Substitutions in an antibody Fv against a Flavobacterium sorting domain protein

Target sequence: MDGISYYPNPVKEELHLTWNLVANKLVKSIYLHDLNGRVLKTYSNLEHTSSYKISFFDYPQGTYLVVVQYNTNEQKTIKIVKK

Starting Fv: VH: QVQLQQPGAELVRPGASVKLSCKASGYTFDDTIINWFKQRPDQGLEWIGRIIVIFDIVHYNQKFKDKAILTVDRSSSTAYMQLSSLTSEDSAVYYCTRTPIGGPNALKYEYWGQGTSVTVSS VL: DVVMTQTPLSLPVSLGDQASISCRSSQTIDDSNGNTYLHWYLQKPGQSPKLLIYKVSNRASGVPDRFSGSGSGTDFTLKISRVEAEDLGVYFCSQSLTSVFTFGGGTKLEIK

The predicted pose of the binder on its target:
Amino acid sequence: MDGISYYPNPVKEELHLTWNLVANKLVKSIYLHDLNGRVLKTYSNLEHTSSYKISFFDYPQGTYLVVVQYNTNEQKTIKIVKK
Amino acid sequence: QVQLQQPGAELVRPGASVKLSCKASGYTFDDTIINWFKQRPDQGLEWIGRIIVIFDIVHYNQKFKDKAILTVDRSSSTAYMQLSSLTSEDSAVYYCTRTPIGGPNALKYEYWGQGTSVTVSS
Amino acid sequence: DVVMTQTPLSLPVSLGDQASISCRSSQTIDDSNGNTYLHWYLQKPGQSPKLLIYKVSNRASGVPDRFSGSGSGTDFTLKISRVEAEDLGVYFCSQSLTSVFTFGGGTKLEIK
Repeated sequence: MDGISYYPNPVKEELHLTWNLVANKLVKSIYLHDLNGRVLKTYSNLEHTSSYKISFFDYPQGTYLVVVQYNTNEQKTIKIVKK
Repeated sequence: QVQLQQPGAELVRPGASVKLSCKASGYTFDDTIINWFKQRPDQGLEWIGRIIVIFDIVHYNQKFKDKAILTVDRSSSTAYMQLSSLTSEDSAVYYCTRTPIGGPNALKYEYWGQGTSVTVSS
Repeated sequence: DVVMTQTPLSLPVSLGDQASISCRSSQTIDDSNGNTYLHWYLQKPGQSPKLLIYKVSNRASGVPDRFSGSGSGTDFTLKISRVEAEDLGVYFCSQSLTSVFTFGGGTKLEIK
């Protein structure tokens, strides 16, 4: 269980991500990627947070990857569909 | 570390098909992108396509969409490329590569297989 | 497709020389965040290509600091400050901005 909840998917305007603060495994950064592997947006310095909102308003319809990087250098990848 | 194992050579007949393997060693096969490249001495490097392993999402260079089929077997950590209707133009070295899916420095951790030399001869 | 044009096609050098290789793209290869998807590879004889430089100027793991990349827009340069024997081979630039990744035709670095 990766411990990250996200909604809505598909997304129209805002994607909400939530997670538990665990002392030995904190979310450090979130990267929004297109399917070609390019970073569209970087969200940093998240170690003291348990949620984040990503705006998809300006992005075209399609499939995106949300990559969550932990302070342990582990990563979790989430597939998000923009409508 | 990550290693990609490809067979060294394949000898095939015109008109046949061949399925090239690319076996990964490592914990992160699911969290990777596998690319395939063709290299002929006079043609340089051409990108064939890629597969985003965990989602089974494939993108092809349009030039190769009727020639190549990219698949993965996640249980064996192996990527495959099937080449069909082989001609002498398909004689080349074929490489697989691996990168992490994401992060600003994903390409820093790109790894190349040793390549498979495919020879199409009658 | 984005055409990548390298010059020179062959670059004879003496060991210890500085070497400079140029790559030109047929269009800009920047994303909206200012990243430039221009990369350099070295292929030694009998070996697979290996990434040297990614996104114009970033060295890949294990690449010596005598390799440096620069450029912007459509014009890019790879420099080797002091050529060593292990640097000989064929250098390729590539771009990965567009959905079809493309490569330059190569520059052979060889002893004169």

The target comes from a secretion system C-terminal sorting domain-containing protein of Flavobacterium sp. The site spans strand residues Tyr31, His33, Thr42, Leu65, Val67, Gln69, Gln75, Thr77 and Lys79, and a loop formed by Leu35, Asn36, Gly37, Arg38 and Val39. Antibody residues are marked heavy or light and numbered sequentially along each chain; unmarked residues belong to the target. All structures and outcomes here come from computation, not experiment.

The first mutant, light Y37R, replaces a CDR-L1 tyrosine that lies against Arg38. It scores far below the starting design, which remains the working design. No reliable binding arrangement emerges, plausibly because a positive charge replaces an aromatic ring beside the positive Arg38.

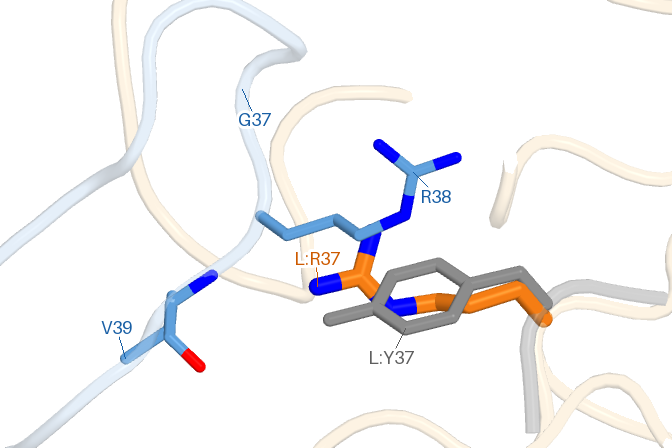
Light Y37R is overlaid on the earlier pose near Gly37, Arg38 and Val39, with the old side chain gray, the new one orange and target residues blue. Dashes in these pictures mark polar contacts in a single prediction; some don't hold up in repeat predictions, and the text doesn't count them.

Heavy F55I/light S96G alters a CDR-H2 phenylalanine resting on Leu65, Thr77 and Lys79, and a CDR-L3 serine that grazes Arg38. The predicted effect is neutral, and neither substitution is kept. Heavy Ile55 retains only Leu65, and light Gly96 has no stable contact. Heavy His59 leaves Leu35 and takes over Asn36 from heavy Arg50, while the heavy Gly102 backbone gains a hydrogen bond to Gln75. These gains may offset the losses.

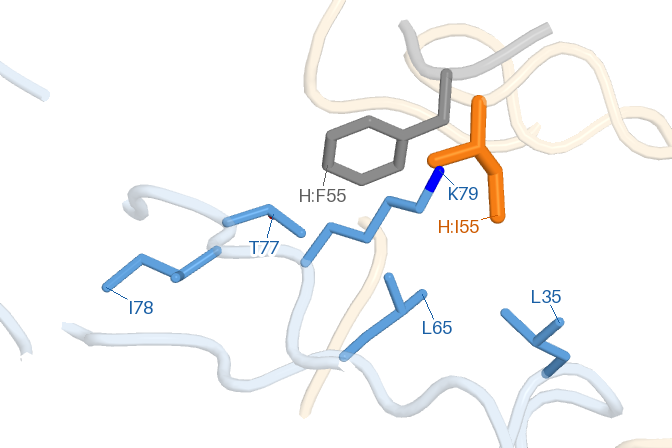
Heavy F55I is shown with Leu35, Leu65, Thr77, Ile78 and Lys79.

In heavy I52L/light F101W, the original isoleucine brushes Leu35 and Leu65, and the phenylalanine just reaches Asn36. This mutant scores above the working design and replaces it. Heavy Leu52 settles against Leu65 and heavy Ile101 gains His33, although light Leu97 loses its packing with Arg38. Light Trp101 remains marginal. Leucine's shape may suit the hydrophobic patch better, but neither substitution can be credited alone.

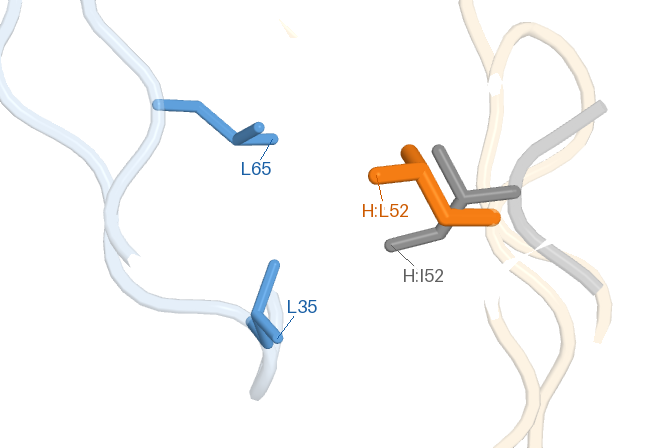
Heavy I52L is shown with Leu35 and Leu65.

Heavy I101T changes a CDR-H3 isoleucine that contacts His33 and Leu65 and hydrogen-bonds through its backbone to Gln75. The predicted effect is strongly negative, so isoleucine stays. The mutant cannot be placed with confidence; threonine is probably too small and polar to cover this surface.

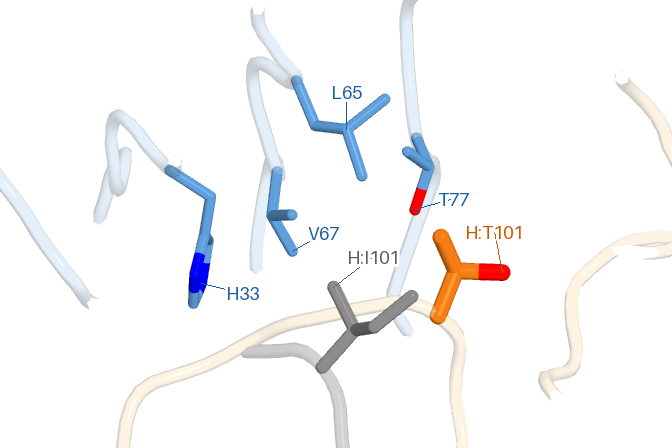
Heavy I101T appears beside His33, Leu65, Val67 and Thr77.

Heavy F55Y adds a hydroxyl to the ring lying across Leu65, Thr77, Ile78 and Lys79. It scores below the working design and is dropped. The tyrosine keeps Leu65 and Lys79 and hydrogen-bonds to the Thr77 backbone, but loses packing with Thr77 and Ile78. The bond may not repay that loss and the cost of stripping water from the hydroxyl.

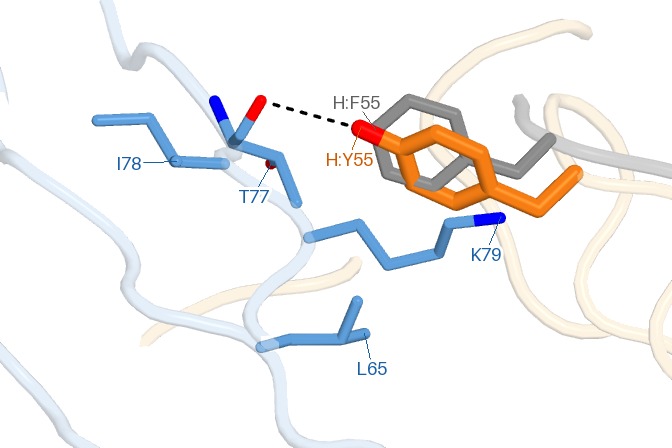
Heavy F55Y appears beside Leu65, Thr77, Ile78 and Lys79.

Light L97W enlarges a CDR-L3 residue whose backbone hydrogen-bonds to Arg38. The predicted effect is positive, and the substitution is carried forward. Tryptophan lies against Arg38 in place of that bond, possibly benefiting from the attraction between an aromatic ring and a cation. Elsewhere, heavy Arg50 shifts to the Asn36 backbone, heavy His59 bonds to the Leu35 backbone, heavy Ile101 gains Thr77 and heavy Leu52 loses Leu65.

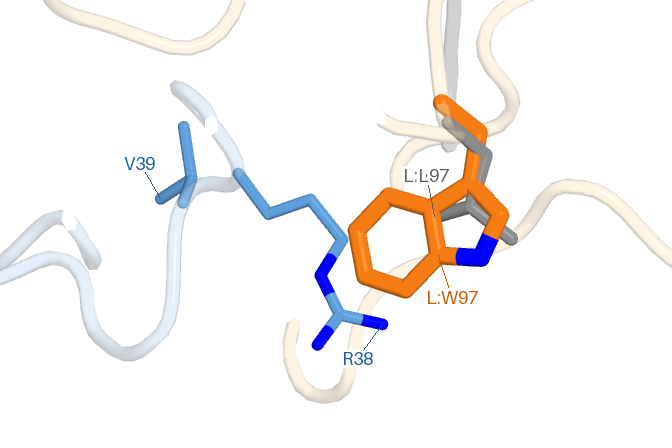
Light L97W is shown with Arg38 and Val39, with the earlier binder overlaid on the new pose.

Heavy G102R/Y109K changes two CDR-H3 residues: a glycine whose backbone bonds to Gln75 and a tyrosine that skims Asn73. The pair scores far below the working design and is discarded. No dependable complex is predicted. Arginine may crowd the strands or distort the loop, though the lysine could also be responsible.

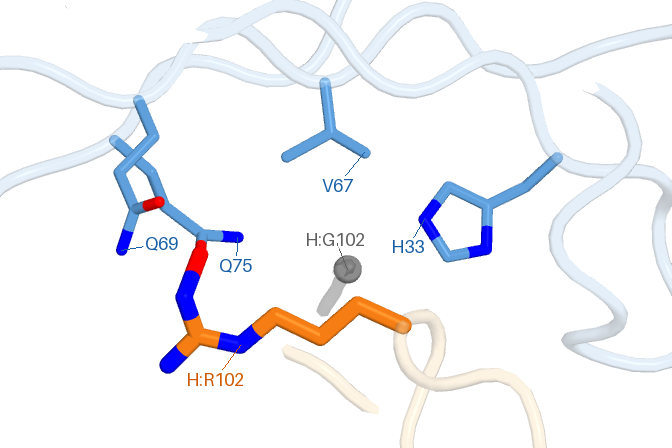
Heavy G102R is drawn with His33, Val67, Gln69 and Gln75.

Heavy P104I replaces the CDR-H3 proline that sits against Tyr31. The predicted effect is negative, and proline is retained. Isoleucine reaches both Tyr31 and Val39, but hydrogen bonds from heavy Ile101 to Gln75 and from light Asn33 to Thr42 disappear. Proline's rigidity may matter more than the added contact.

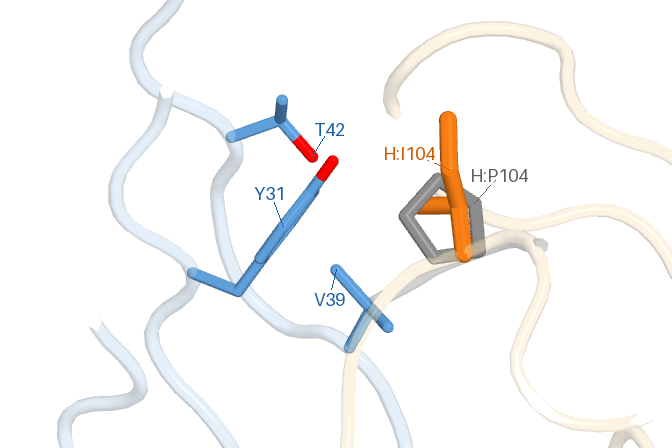
Heavy P104I is drawn with Tyr31, Val39 and Thr42.

Heavy F55I, now made alone, removes the ring spanning Leu65, Thr77 and Lys79. It scores below the working design and is not kept. Isoleucine again reaches only Leu65, and heavy Ile101 loses its backbone bond to Gln75. The ring's reach seems useful; in the earlier neutral pair, light S96G or the different background may have masked its loss.

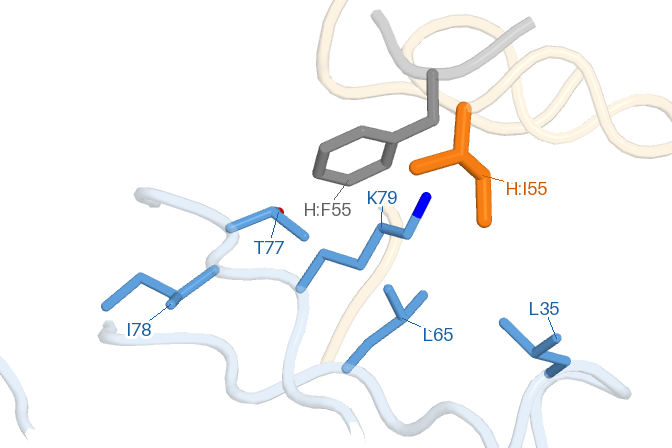
Heavy F55I is drawn with Leu35, Leu65, Thr77, Ile78 and Lys79.

Heavy A106E replaces a CDR-H3 alanine that has no consistent target contact. The predicted effect is positive, and this mutant becomes the working design. Glutamate lies along Gly37 and Arg38 and hydrogen-bonds to the Val39 backbone. Its length and negative charge probably suit this arginine-bearing loop. Heavy Asp31 also gains Gln75 and heavy Arg50 resumes its earlier Asn36 contacts, while heavy His59 and heavy Gly102 lose their bonds to Leu35 and Gln75, respectively.

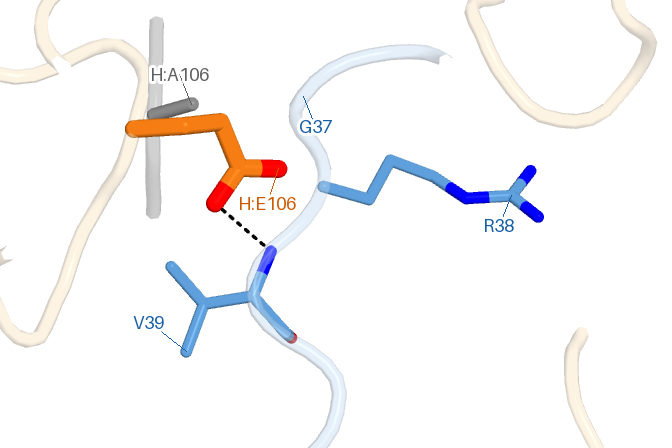
Heavy A106E is shown with Gly37, Arg38 and Val39, with the earlier binder overlaid on the new pose.

Heavy D31N removes the charge from the CDR-H1 residue touching Gln75. It scores about level with the working design, so aspartate stays. Asparagine hydrogen-bonds to Gln75 and Thr77, heavy Ile57 meets Leu35, and heavy Gly102 regains its Gln75 bond. The added contacts do not explain the unchanged result.

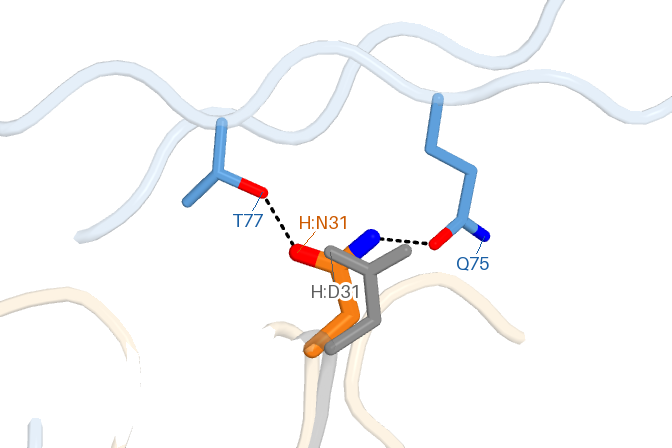
Heavy D31N appears beside Gln75 and Thr77.

Light W97L restores leucine where tryptophan now makes both packing contact and a backbone hydrogen bond with Arg38. The reversion scores above the working design and is adopted. Leucine keeps only the backbone bond, so contacts do not account for the gain. Heavy Glu106, acquired since the opposite exchange, also engages Arg38 and may have made the bulky ring unnecessary.

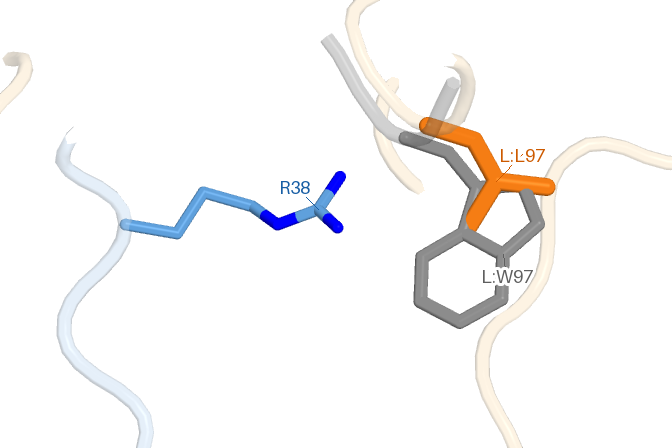
Light W97L appears beside Arg38.

Light T98L alters a CDR-L3 threonine in faint contact with Asn36 and Arg38. Its predicted effect is strongly negative, and threonine remains. Leucine only grazes Arg38, and heavy Glu106 loses Gly37. Such small changes hardly explain so large a drop; threonine may help maintain the shape of CDR-L3.

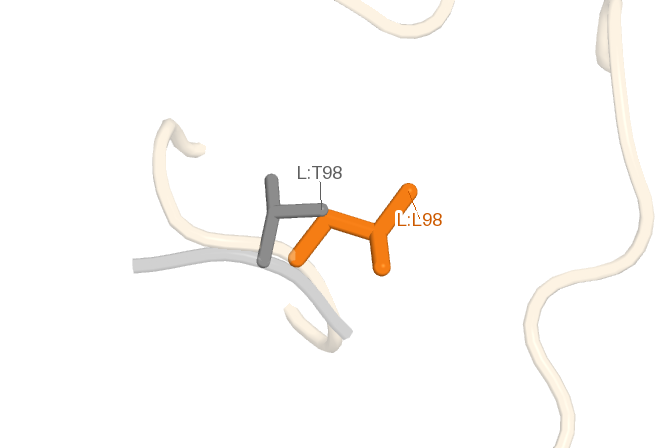
Light T98L is shown with no target residue near enough to draw.

Heavy R50F replaces the CDR-H2 arginine that rests against Asn36 and hydrogen-bonds to it. The mutant scores far below the working design and is set aside. Phenylalanine contacts Leu35 and Asn36 without the bond, and heavy Ile101 loses His33. This part of the target loop appears to need a hydrogen-bond donor.

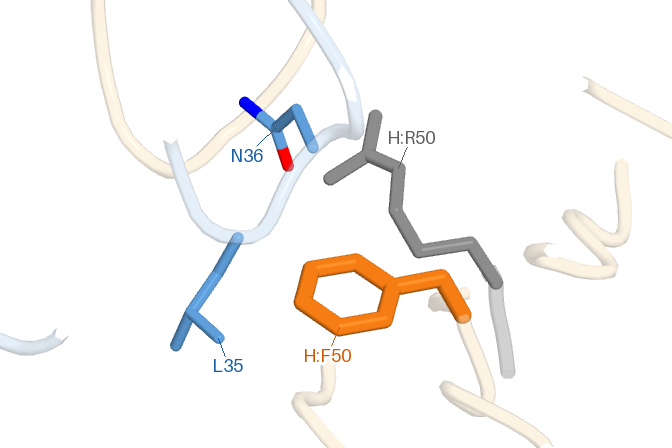
Heavy R50F is drawn with Leu35 and Asn36.

Heavy L52S shortens the leucine that meets Leu65. The predicted effect is large and negative, leaving the working design unchanged. The Fv has no reliable placement, probably because a small polar serine leaves a gap over the hydrophobic patch.

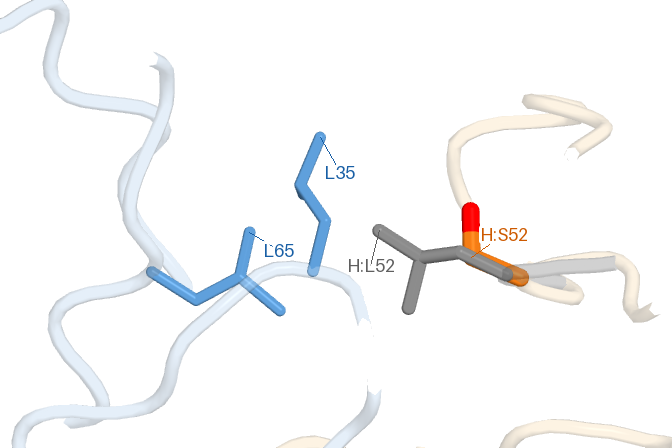
Heavy L52S is overlaid on the earlier pose near Leu35 and Leu65.

Heavy P104D puts an acid in place of the proline against Tyr31. It scores below the working design and is not adopted. Aspartate makes only glancing contact with Tyr31, Val39 and Thr42. As with isoleucine, losing proline's constraint may be costly, here along with the loss of nonpolar packing.

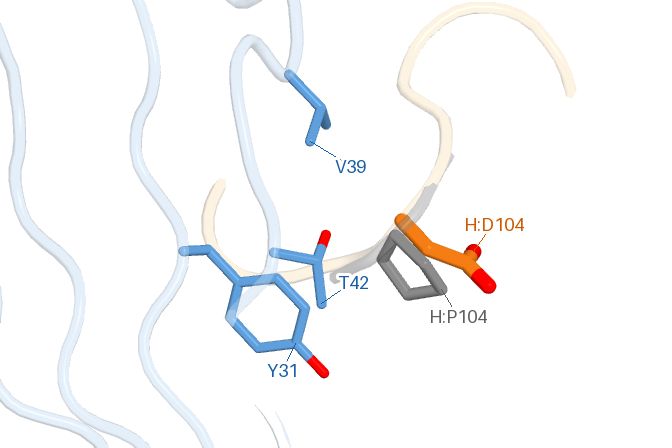
Heavy P104D is shown with Tyr31, Val39 and Thr42.

The best design carries heavy I52L/A106E and light F101W. It scores far above the start, and its interface is predicted with confidence.

Final Fv: VH: QVQLQQPGAELVRPGASVKLSCKASGYTFDDTIINWFKQRPDQGLEWIGRILVIFDIVHYNQKFKDKAILTVDRSSSTAYMQLSSLTSEDSAVYYCTRTPIGGPNELKYEYWGQGTSVTVSS VL: DVVMTQTPLSLPVSLGDQASISCRSSQTIDDSNGNTYLHWYLQKPGQSPKLLIYKVSNRASGVPDRFSGSGSGTDFTLKISRVEAEDLGVYFCSQSLTSVWTFGGGTKLEIK

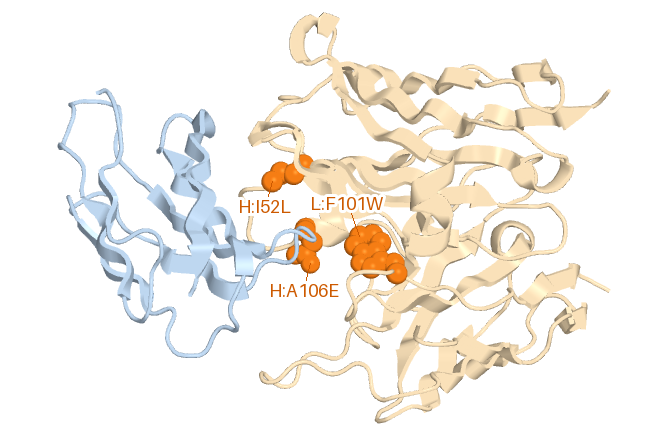
The final complex is shown with the target pale blue, the binder pale orange and the side chains that differ from the start as orange spheres.

Over the target's strands, the predictions favor nonpolar side chains: heavy Leu52 on Leu65, heavy Phe55 across Leu65, Thr77 and Lys79, heavy Ile101 against His33, Leu65 and Thr77, and a rigid heavy Pro104 on Tyr31. Along the target loop, they favor a hydrogen-bond donor, heavy Arg50, at Asn36, and a long acidic side chain, heavy Glu106, beside Gly37 to Val39. Arg38 is further held by the ring of light Tyr37 and the backbones of light Ser96 and light Leu97, with light Thr98 worth preserving nearby.

The predictions disfavor a positive charge facing Arg38, small polar residues at heavy positions 52 and 101, and tyrosine or isoleucine as a lone change at heavy position 55. They also disfavor replacing heavy Pro104, large nonpolar substitutes for heavy Arg50 or light Thr98, the paired basic substitutions in CDR-H3, and tryptophan at light position 97 once heavy Glu106 is present.